The starting design is an 83-residue minibinder that rests its first and fourth helices against a Sigma 54 modulation/S30EA-like ribosomal protein, covering part of the target's strands, a neighboring helix and nearby loops.

Target sequence: MPTIEVEVRGEMPPDSAEYARTMVLAVARHARESVLSARVRLTQGRDPKAERSVVARATMDVNGRPARARVAAETTHEAIDLLRNRLDYRLARLEHWRLWPGSMSADPYEQRPGQPKP

Starting binder: SDEREGVEAFQAVLDAISDSDGSEAAKAAIEAAKSKAISVLSSKFPEFYEKNKDLFVADDEDELVYKIQKARKLFIEFIKANN

Here is the predicted structure of the unmutated complex.
Amino acid sequence: MPTIEVEVRGEMPPDSAEYARTMVLAVARHARESVLSARVRLTQGRDPKAERSVVARATMDVNGRPARARVAAETTHEAIDLLRNRLDYRLARLEHWRLWPGSMSADPYEQRPGQPKP
Amino acid sequence: SDEREGVEAFQAVLDAISDSDGSEAAKAAIEAAKSKAISVLSSKFPEFYEKNKDLFVADDEDELVYKIQKARKLFIEFIKANN
Repeated sequence: MPTIEVEVRGEMPPDSAEYARTMVLAVARHARESVLSARVRLTQGRDPKAERSVVARATMDVNGRPARARVAAETTHEAIDLLRNRLDYRLARLEHWRLWPGSMSADPYEQRPGQPKP
Repeated sequence: SDEREGVEAFQAVLDAISDSDGSEAAKAAIEAAKSKAISVLSSKFPEFYEKNKDLFVADDEDELVYKIQKARKLFIEFIKANN
């Protein structure tokens, strides 16, 4: 089990840290290499009119190599879902010689959150 | 295609921001990716670039990721509308 730290900066739904933790665990379970630790930071955007803006940032230690992602979204849950997709994309790039060629052209910022749902 | 090159240029900026550890090397990588994206868009999609060029100016990496994600979304809508 990886060590997961989640830091929340600003006003967010009370389940935000657990939602981020659950999503990081899902990424780690599907990684081909061991995820030793992860640190997630959720920050409400600095623009006063951008209360709909949340920045989600993660750094994962994947068997001694860092995998990082940073995304922005209108809500905390949306930001965490995008972060999941981005982390999956980054992990696949670390293992790029094993990727299906079609998936390399996929747009991780246009692919819908919620995978895997079932 | 020019549309694919534009999307890939946005992706390169977002990749550089994601990879950043805040170092001077990371900041230089972000600026290089941003300059390339501006070059592609100003050359091949000048009307889109002029309308949206303020989205390529930000005070920090968090603001930049938000703006570039927004610009990319607008670009995809633009190329779909002008197919």

Every structure and outcome here is a prediction, and none comes from measurement.

On binder helix 1, Asp15 and Asp19 form salt bridges with Arg86 and Arg90 of the target helix. The binder's Ile17 and Ser18 meet the target strand carrying Arg70, while its Gln11 and Leu14 lean on target Tyr109. On helix 4, Glu61 and Asp62 pair with target Arg70, and the binder's Val65, Tyr66 and Gln69 lie along that same strand.

## Ser18→Met

Ser18→Met, in binder helix 1, ranks far worse than the starting design. The serine sits against target Ala69 and hydrogen-bonds to Arg86 and the backbone of Arg70. With methionine, the binder cannot be placed reliably. A long side chain with no hydroxyl probably fits poorly in this close, polar spot.

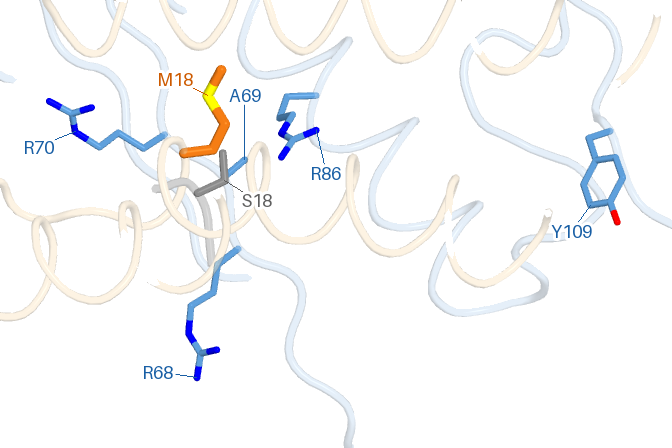
Ser18→Met, with the old side chain in gray, the new one in orange, and target residues including Ala69, Arg70 and Arg86 in blue. Only one of the repeated predictions is pictured each time, with dashes for its possible hydrogen bonds; only those that persist from model to model count as bonds in the text.

## Glu61→Gln and Tyr66→Ala

Together, Glu61→Gln and Tyr66→Ala are strongly disfavored by the calculation. These helix 4 mutations remove a charge that pairs with target Arg70 and a ring that covers target Ser53 and Ala72, and no dependable complex emerges. Either loss could matter, and this variant cannot separate them.

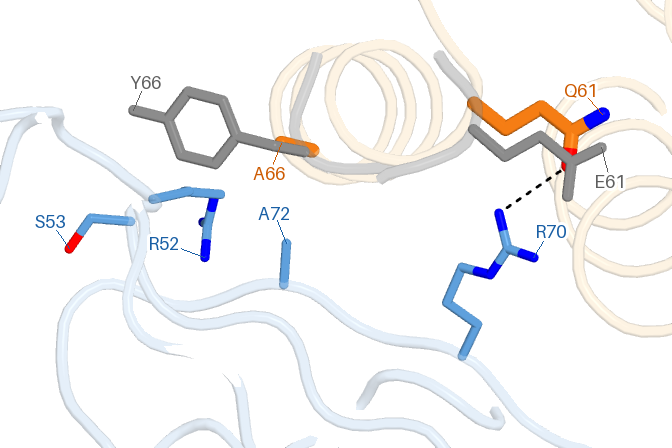
Glu61→Gln and Tyr66→Ala beside target Arg52, Ser53, Arg70 and Ala72.

## Gln69→Arg

Gln69→Arg comes out far behind in the prediction. From helix 4, the glutamine hydrogen-bonds to the backbone of target Ala72 and touches Tyr109. The arginine variant has no clear docking position. Its longer side chain may miss that backbone bond while bringing positive charge to an already arginine-rich surface.

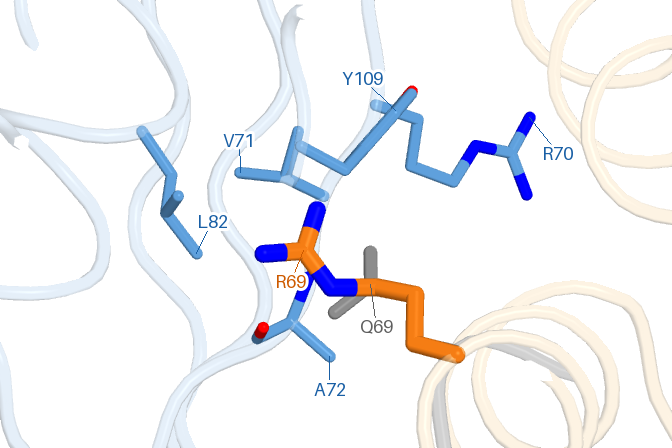
Gln69→Arg laid onto the baseline's pose, near target Val71, Ala72 and Tyr109.

## Ile17→Glu

With Ile17→Glu, the design ranks much worse. The helix 1 isoleucine rests against target Arg70, and without it the binder's placement becomes uncertain. An acid beside an arginine sounds attractive, but arginine also has a hydrocarbon stem, and nonpolar packing may be what this position supplies.

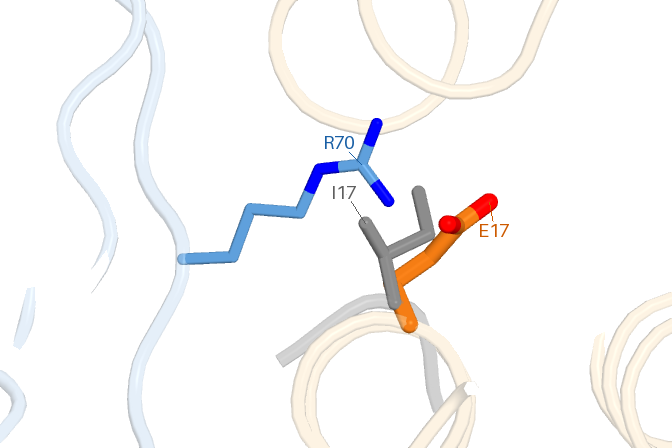
Ile17→Glu next to target Arg70.

## Val65→Leu

The calculation disfavors Val65→Leu. In helix 4, valine lies on target Arg70 and Val71, and leucine extends that contact to Ala72. Elsewhere, binder Ile17 gains a backbone hydrogen bond to target Arg70, while binder Gln69 leaves target Tyr109. These contacts do not clearly explain the result, though the extra bulk may disturb how the helix sits.

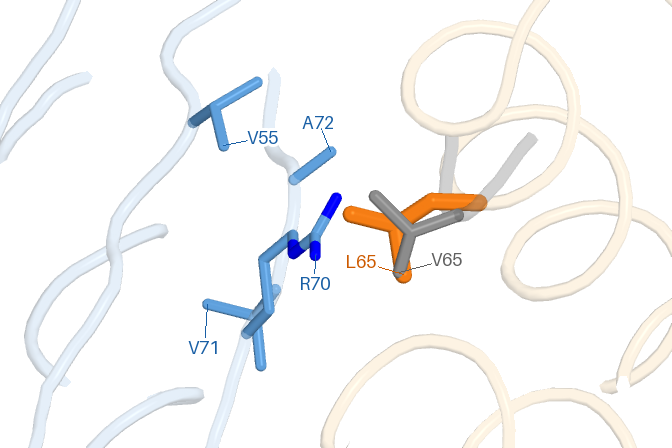
Val65→Leu among target Val55, Arg70, Val71 and Ala72.

## Asp15→Leu

Asp15→Leu ranks worse than the baseline, which is still the starting design. This helix 1 position trades its salt bridge with target Arg86 for packing against Arg86 and Tyr89, and binder Gln11 loses touch with target Tyr109. The nonpolar contact apparently does not repay the lost charge pair.

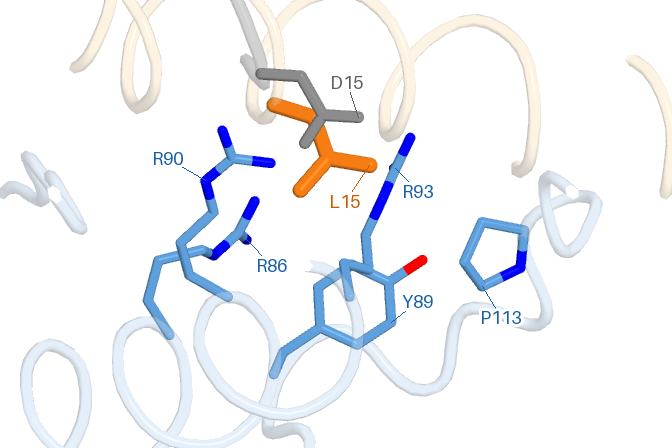
Asp15→Leu facing target Arg86, Tyr89, Arg90 and Arg93.

## Asp15→Phe

Asp15→Phe also comes out behind. The ring reaches target Arg86, Tyr89 and Tyr109, but the salt bridge is gone, the binder moves, and its Gln69 parts from target Tyr109. Together with the leucine result, this suggests that negative charge is worth more here than a larger hydrophobic surface.

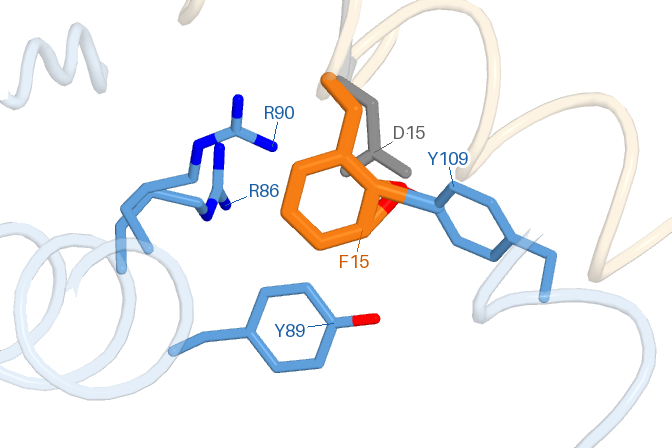
Asp15→Phe with the old binder laid onto the new pose, alongside target Arg86, Tyr89, Arg90 and Tyr109.

## Leu14→His

Leu14→His is favored by the calculation and becomes the baseline. Where leucine leans from helix 1 onto target Tyr109, histidine hydrogen-bonds to the backbone of target Arg70. The binder resettles: its Gln11 and Gln69 leave target Tyr109, and its Arg72 loses a salt bridge with target Asp107. A directional bond to the strand plausibly outweighs those loop contacts.

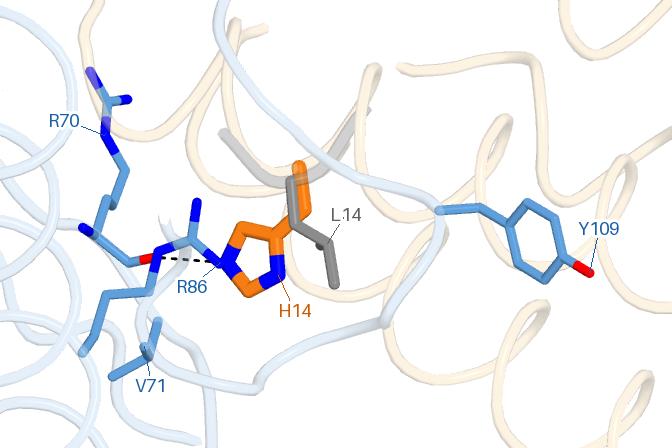
Leu14→His near target Arg70, Val71, Arg86 and Tyr109.

## Glu8→Gln

Glu8→Gln ranks about level with the baseline and is not kept. Neither side chain makes a lasting target contact from this part of helix 1, which may be why the charge matters little. The binder does shift, and its Ser20 loses a backbone hydrogen bond to target Arg57, at no evident net cost.

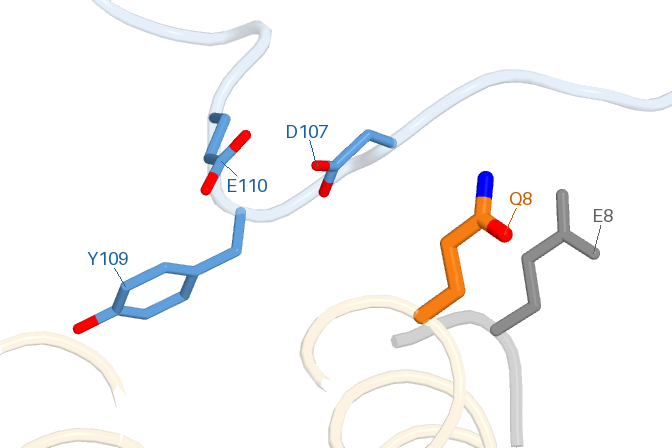
Glu8→Gln with target Asp107, Tyr109 and Glu110.

## Ser20→Asn

Ser20→Asn comes out ahead in the prediction and is carried forward with His14. In the loop after helix 1, the serine makes a backbone hydrogen bond to target Arg57, whereas asparagine only grazes that residue, so the local contacts do not explain the gain.

The benefit may come from the accompanying shift of the binder. Its Gln11 now hydrogen-bonds to target Arg86, and its Arg4 reaches target Pro101. In exchange, binder Ser18 loses its bond to Arg86, and the binder's Val65 and Gln69 stop packing against target Arg70 and Ala72, respectively.

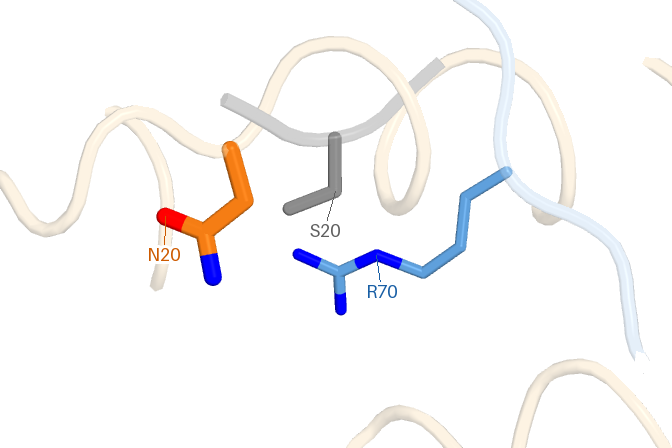
Ser20→Asn shown with target Arg70.

## Asp15→Glu

Asp15→Glu is heavily disfavored. In the current baseline, the aspartate forms salt bridges with Arg86, Arg90 and Arg93 along the target helix. Glutamate merely brushes target Arg86, Tyr89 and Arg90, and as the binder shifts, its Gln11 comes off Tyr89, although helix 4 recovers some packing. The charge is unchanged, so reach seems to matter too: an extra methylene may push the carboxylate out of position among the arginines.

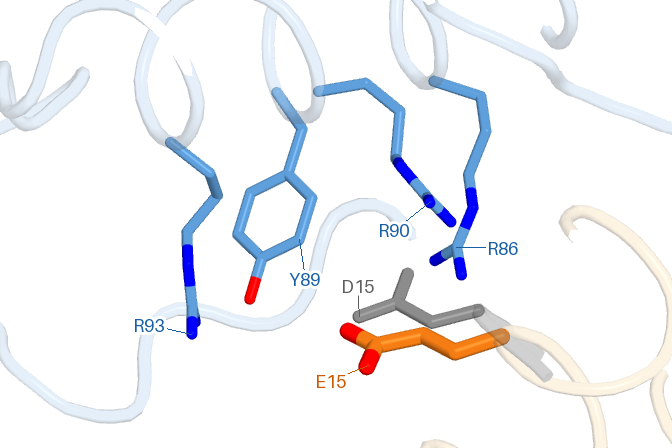
Asp15→Glu opposite target Arg86, Tyr89, Arg90 and Arg93.

## Glu63→Met

The Glu63→Met variant ranks worse. Both side chains lie against target Arg52 from helix 4, so the contacts offer no explanation. Glutamate may enjoy a general attraction to the arginine even without a salt bridge.

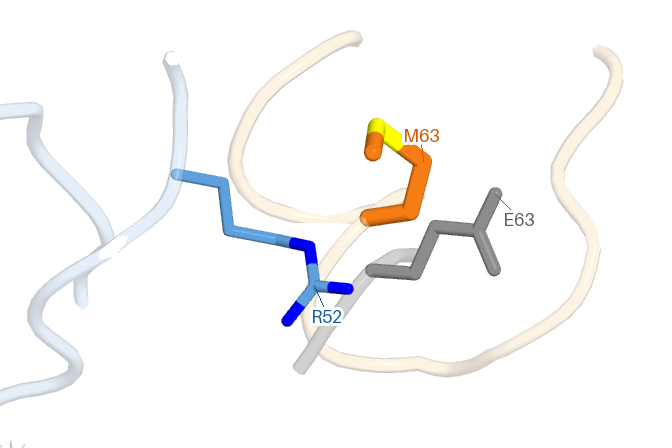
Glu63→Met beside target Arg52.

## Asn20→Ser and Asp62→Asn

The combination of Asn20→Ser and Asp62→Asn ranks better, and both enter the baseline. The restored serine makes backbone hydrogen bonds to target Arg57 and Arg70. On helix 4, Asn62 stays against target Val55 and replaces the aspartate's salt bridge to Arg70 with a hydrogen bond. Binder Ile17 also gains a backbone bond to target Arg70, while binder Arg4 leaves target Pro101.

This comparison alone cannot divide the credit. However, the variant differs from the earlier Leu14→His baseline only by Asn62, which indirectly supports the amide. With binder Glu61 already pairing with target Arg70, a neutral partner may let the arginine engage the binder's backbone more readily.

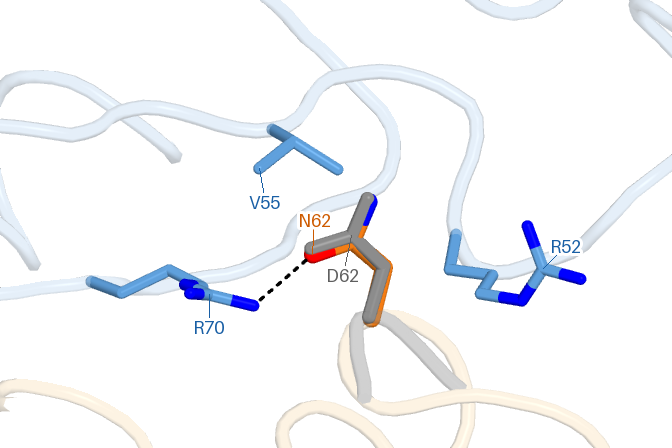
Asp62→Asn near target Arg52, Val55 and Arg70.

## Tyr66→His

Tyr66→His falls far behind in the prediction. The helix 4 tyrosine now spans target Glu51, Arg52 and Ala72, and the histidine variant yields no trustworthy arrangement. A smaller, more polar ring probably cannot cover this patch. That fits the earlier variant containing Tyr66→Ala, and here the position is tested alone.

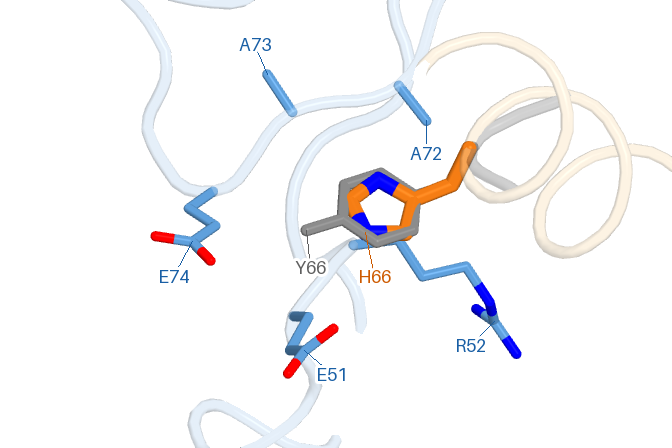
Tyr66→His laid onto the baseline's pose, with target Glu51, Arg52 and Ala72 among the residues drawn.

## Val65→Ala

The calculation strongly disfavors Val65→Ala. The binder's valine nestles against target Val71, and trimming it leaves the docking unresolved. Since leucine also ranks worse, size appears to be tightly constrained, with alanine perhaps leaving a gap where leucine crowds the strand.

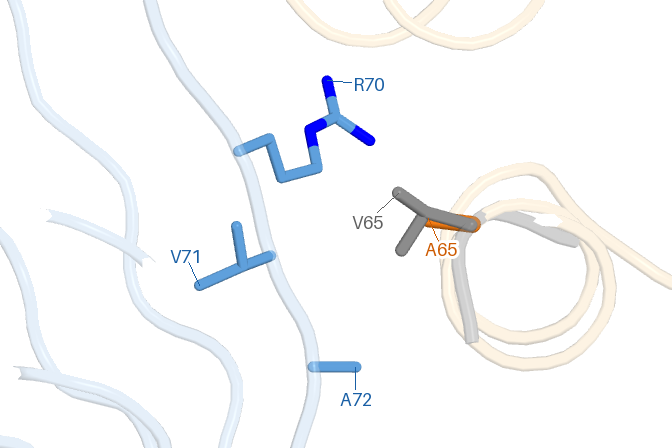
Val65→Ala laid onto the baseline's pose, over target Arg70, Val71 and Ala72.

## Arg4→Lys and Ile17→Asp

Arg4→Lys with Ile17→Asp, both in helix 1, ranks far worse. In the baseline, Arg4 only skims target Met104, while Ile17 lies against target Arg70 and makes a backbone hydrogen bond to it. The variant's position is too uncertain to read new contacts. Ile17→Asp is the likelier cause, given the result with glutamate there, but it is not tested alone.

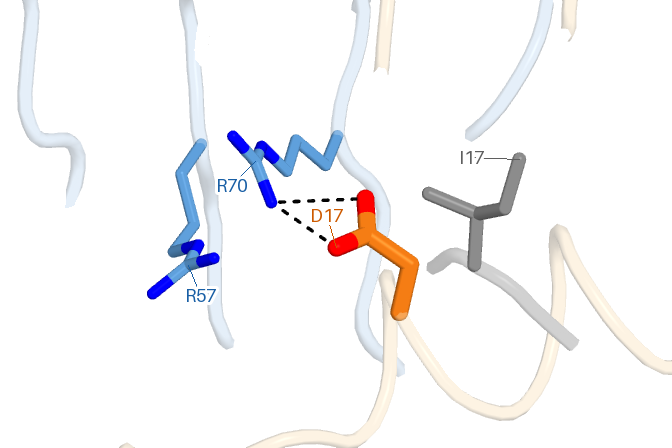
Ile17→Asp near target Arg57 and Arg70.

## What this target wants

The best design comes from the Asn20→Ser and Asp62→Asn variant. It ranks far better than the starting design, yet differs from it only by Leu14→His and Asp62→Asn.

Final binder: SDEREGVEAFQAVHDAISDSDGSEAAKAAIEAAKSKAISVLSSKFPEFYEKNKDLFVADDENELVYKIQKARKLFIEFIKANN

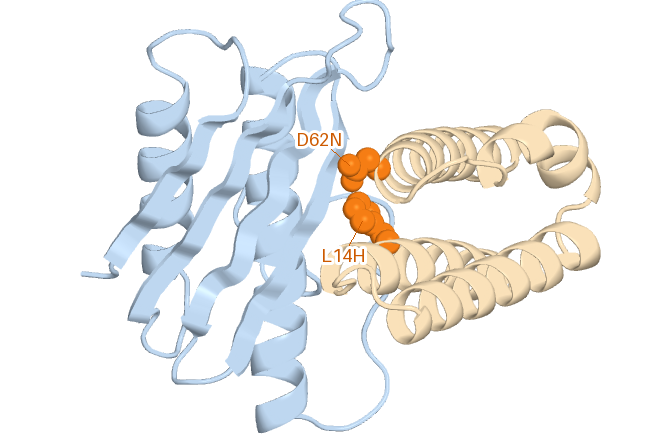
The whole final complex, with the target in pale blue, the binder in pale orange, and the side chains from Leu14→His and Asp62→Asn as orange spheres.

In this confidently modelled complex, the binder holds the target by a strand and an arginine-rich helix. Along the strand, the predictions favor polar side chains that reach the target backbone: binder His14 and Ser18 at target Arg70, and binder Gln69 at target Ala72. Around Arg70 they favor a mixture, with the binder supplying nonpolar Ile17, acidic Glu61 and neutral Asn62. Binder position 20 is less clear-cut, since serine and asparagine each appear in favored variants.

Facing the target helix, the preferred residue at binder position 15 is a short acid, aspartate, accompanied by Asp19 and Gln11. On helix 4, the predictions favor valine at 65, tyrosine's broad ring at 66, and glutamate over methionine at 63.

They argue against a hydrophobic or longer side chain at binder position 15, an acid at 17, methionine at 18, resizing 65, shrinking 66, and arginine at 69. Although this surface is rich in arginines, negative charge seems to help only where it fits, and backbone hydrogen bonds and well-sized packing deserve just as much attention.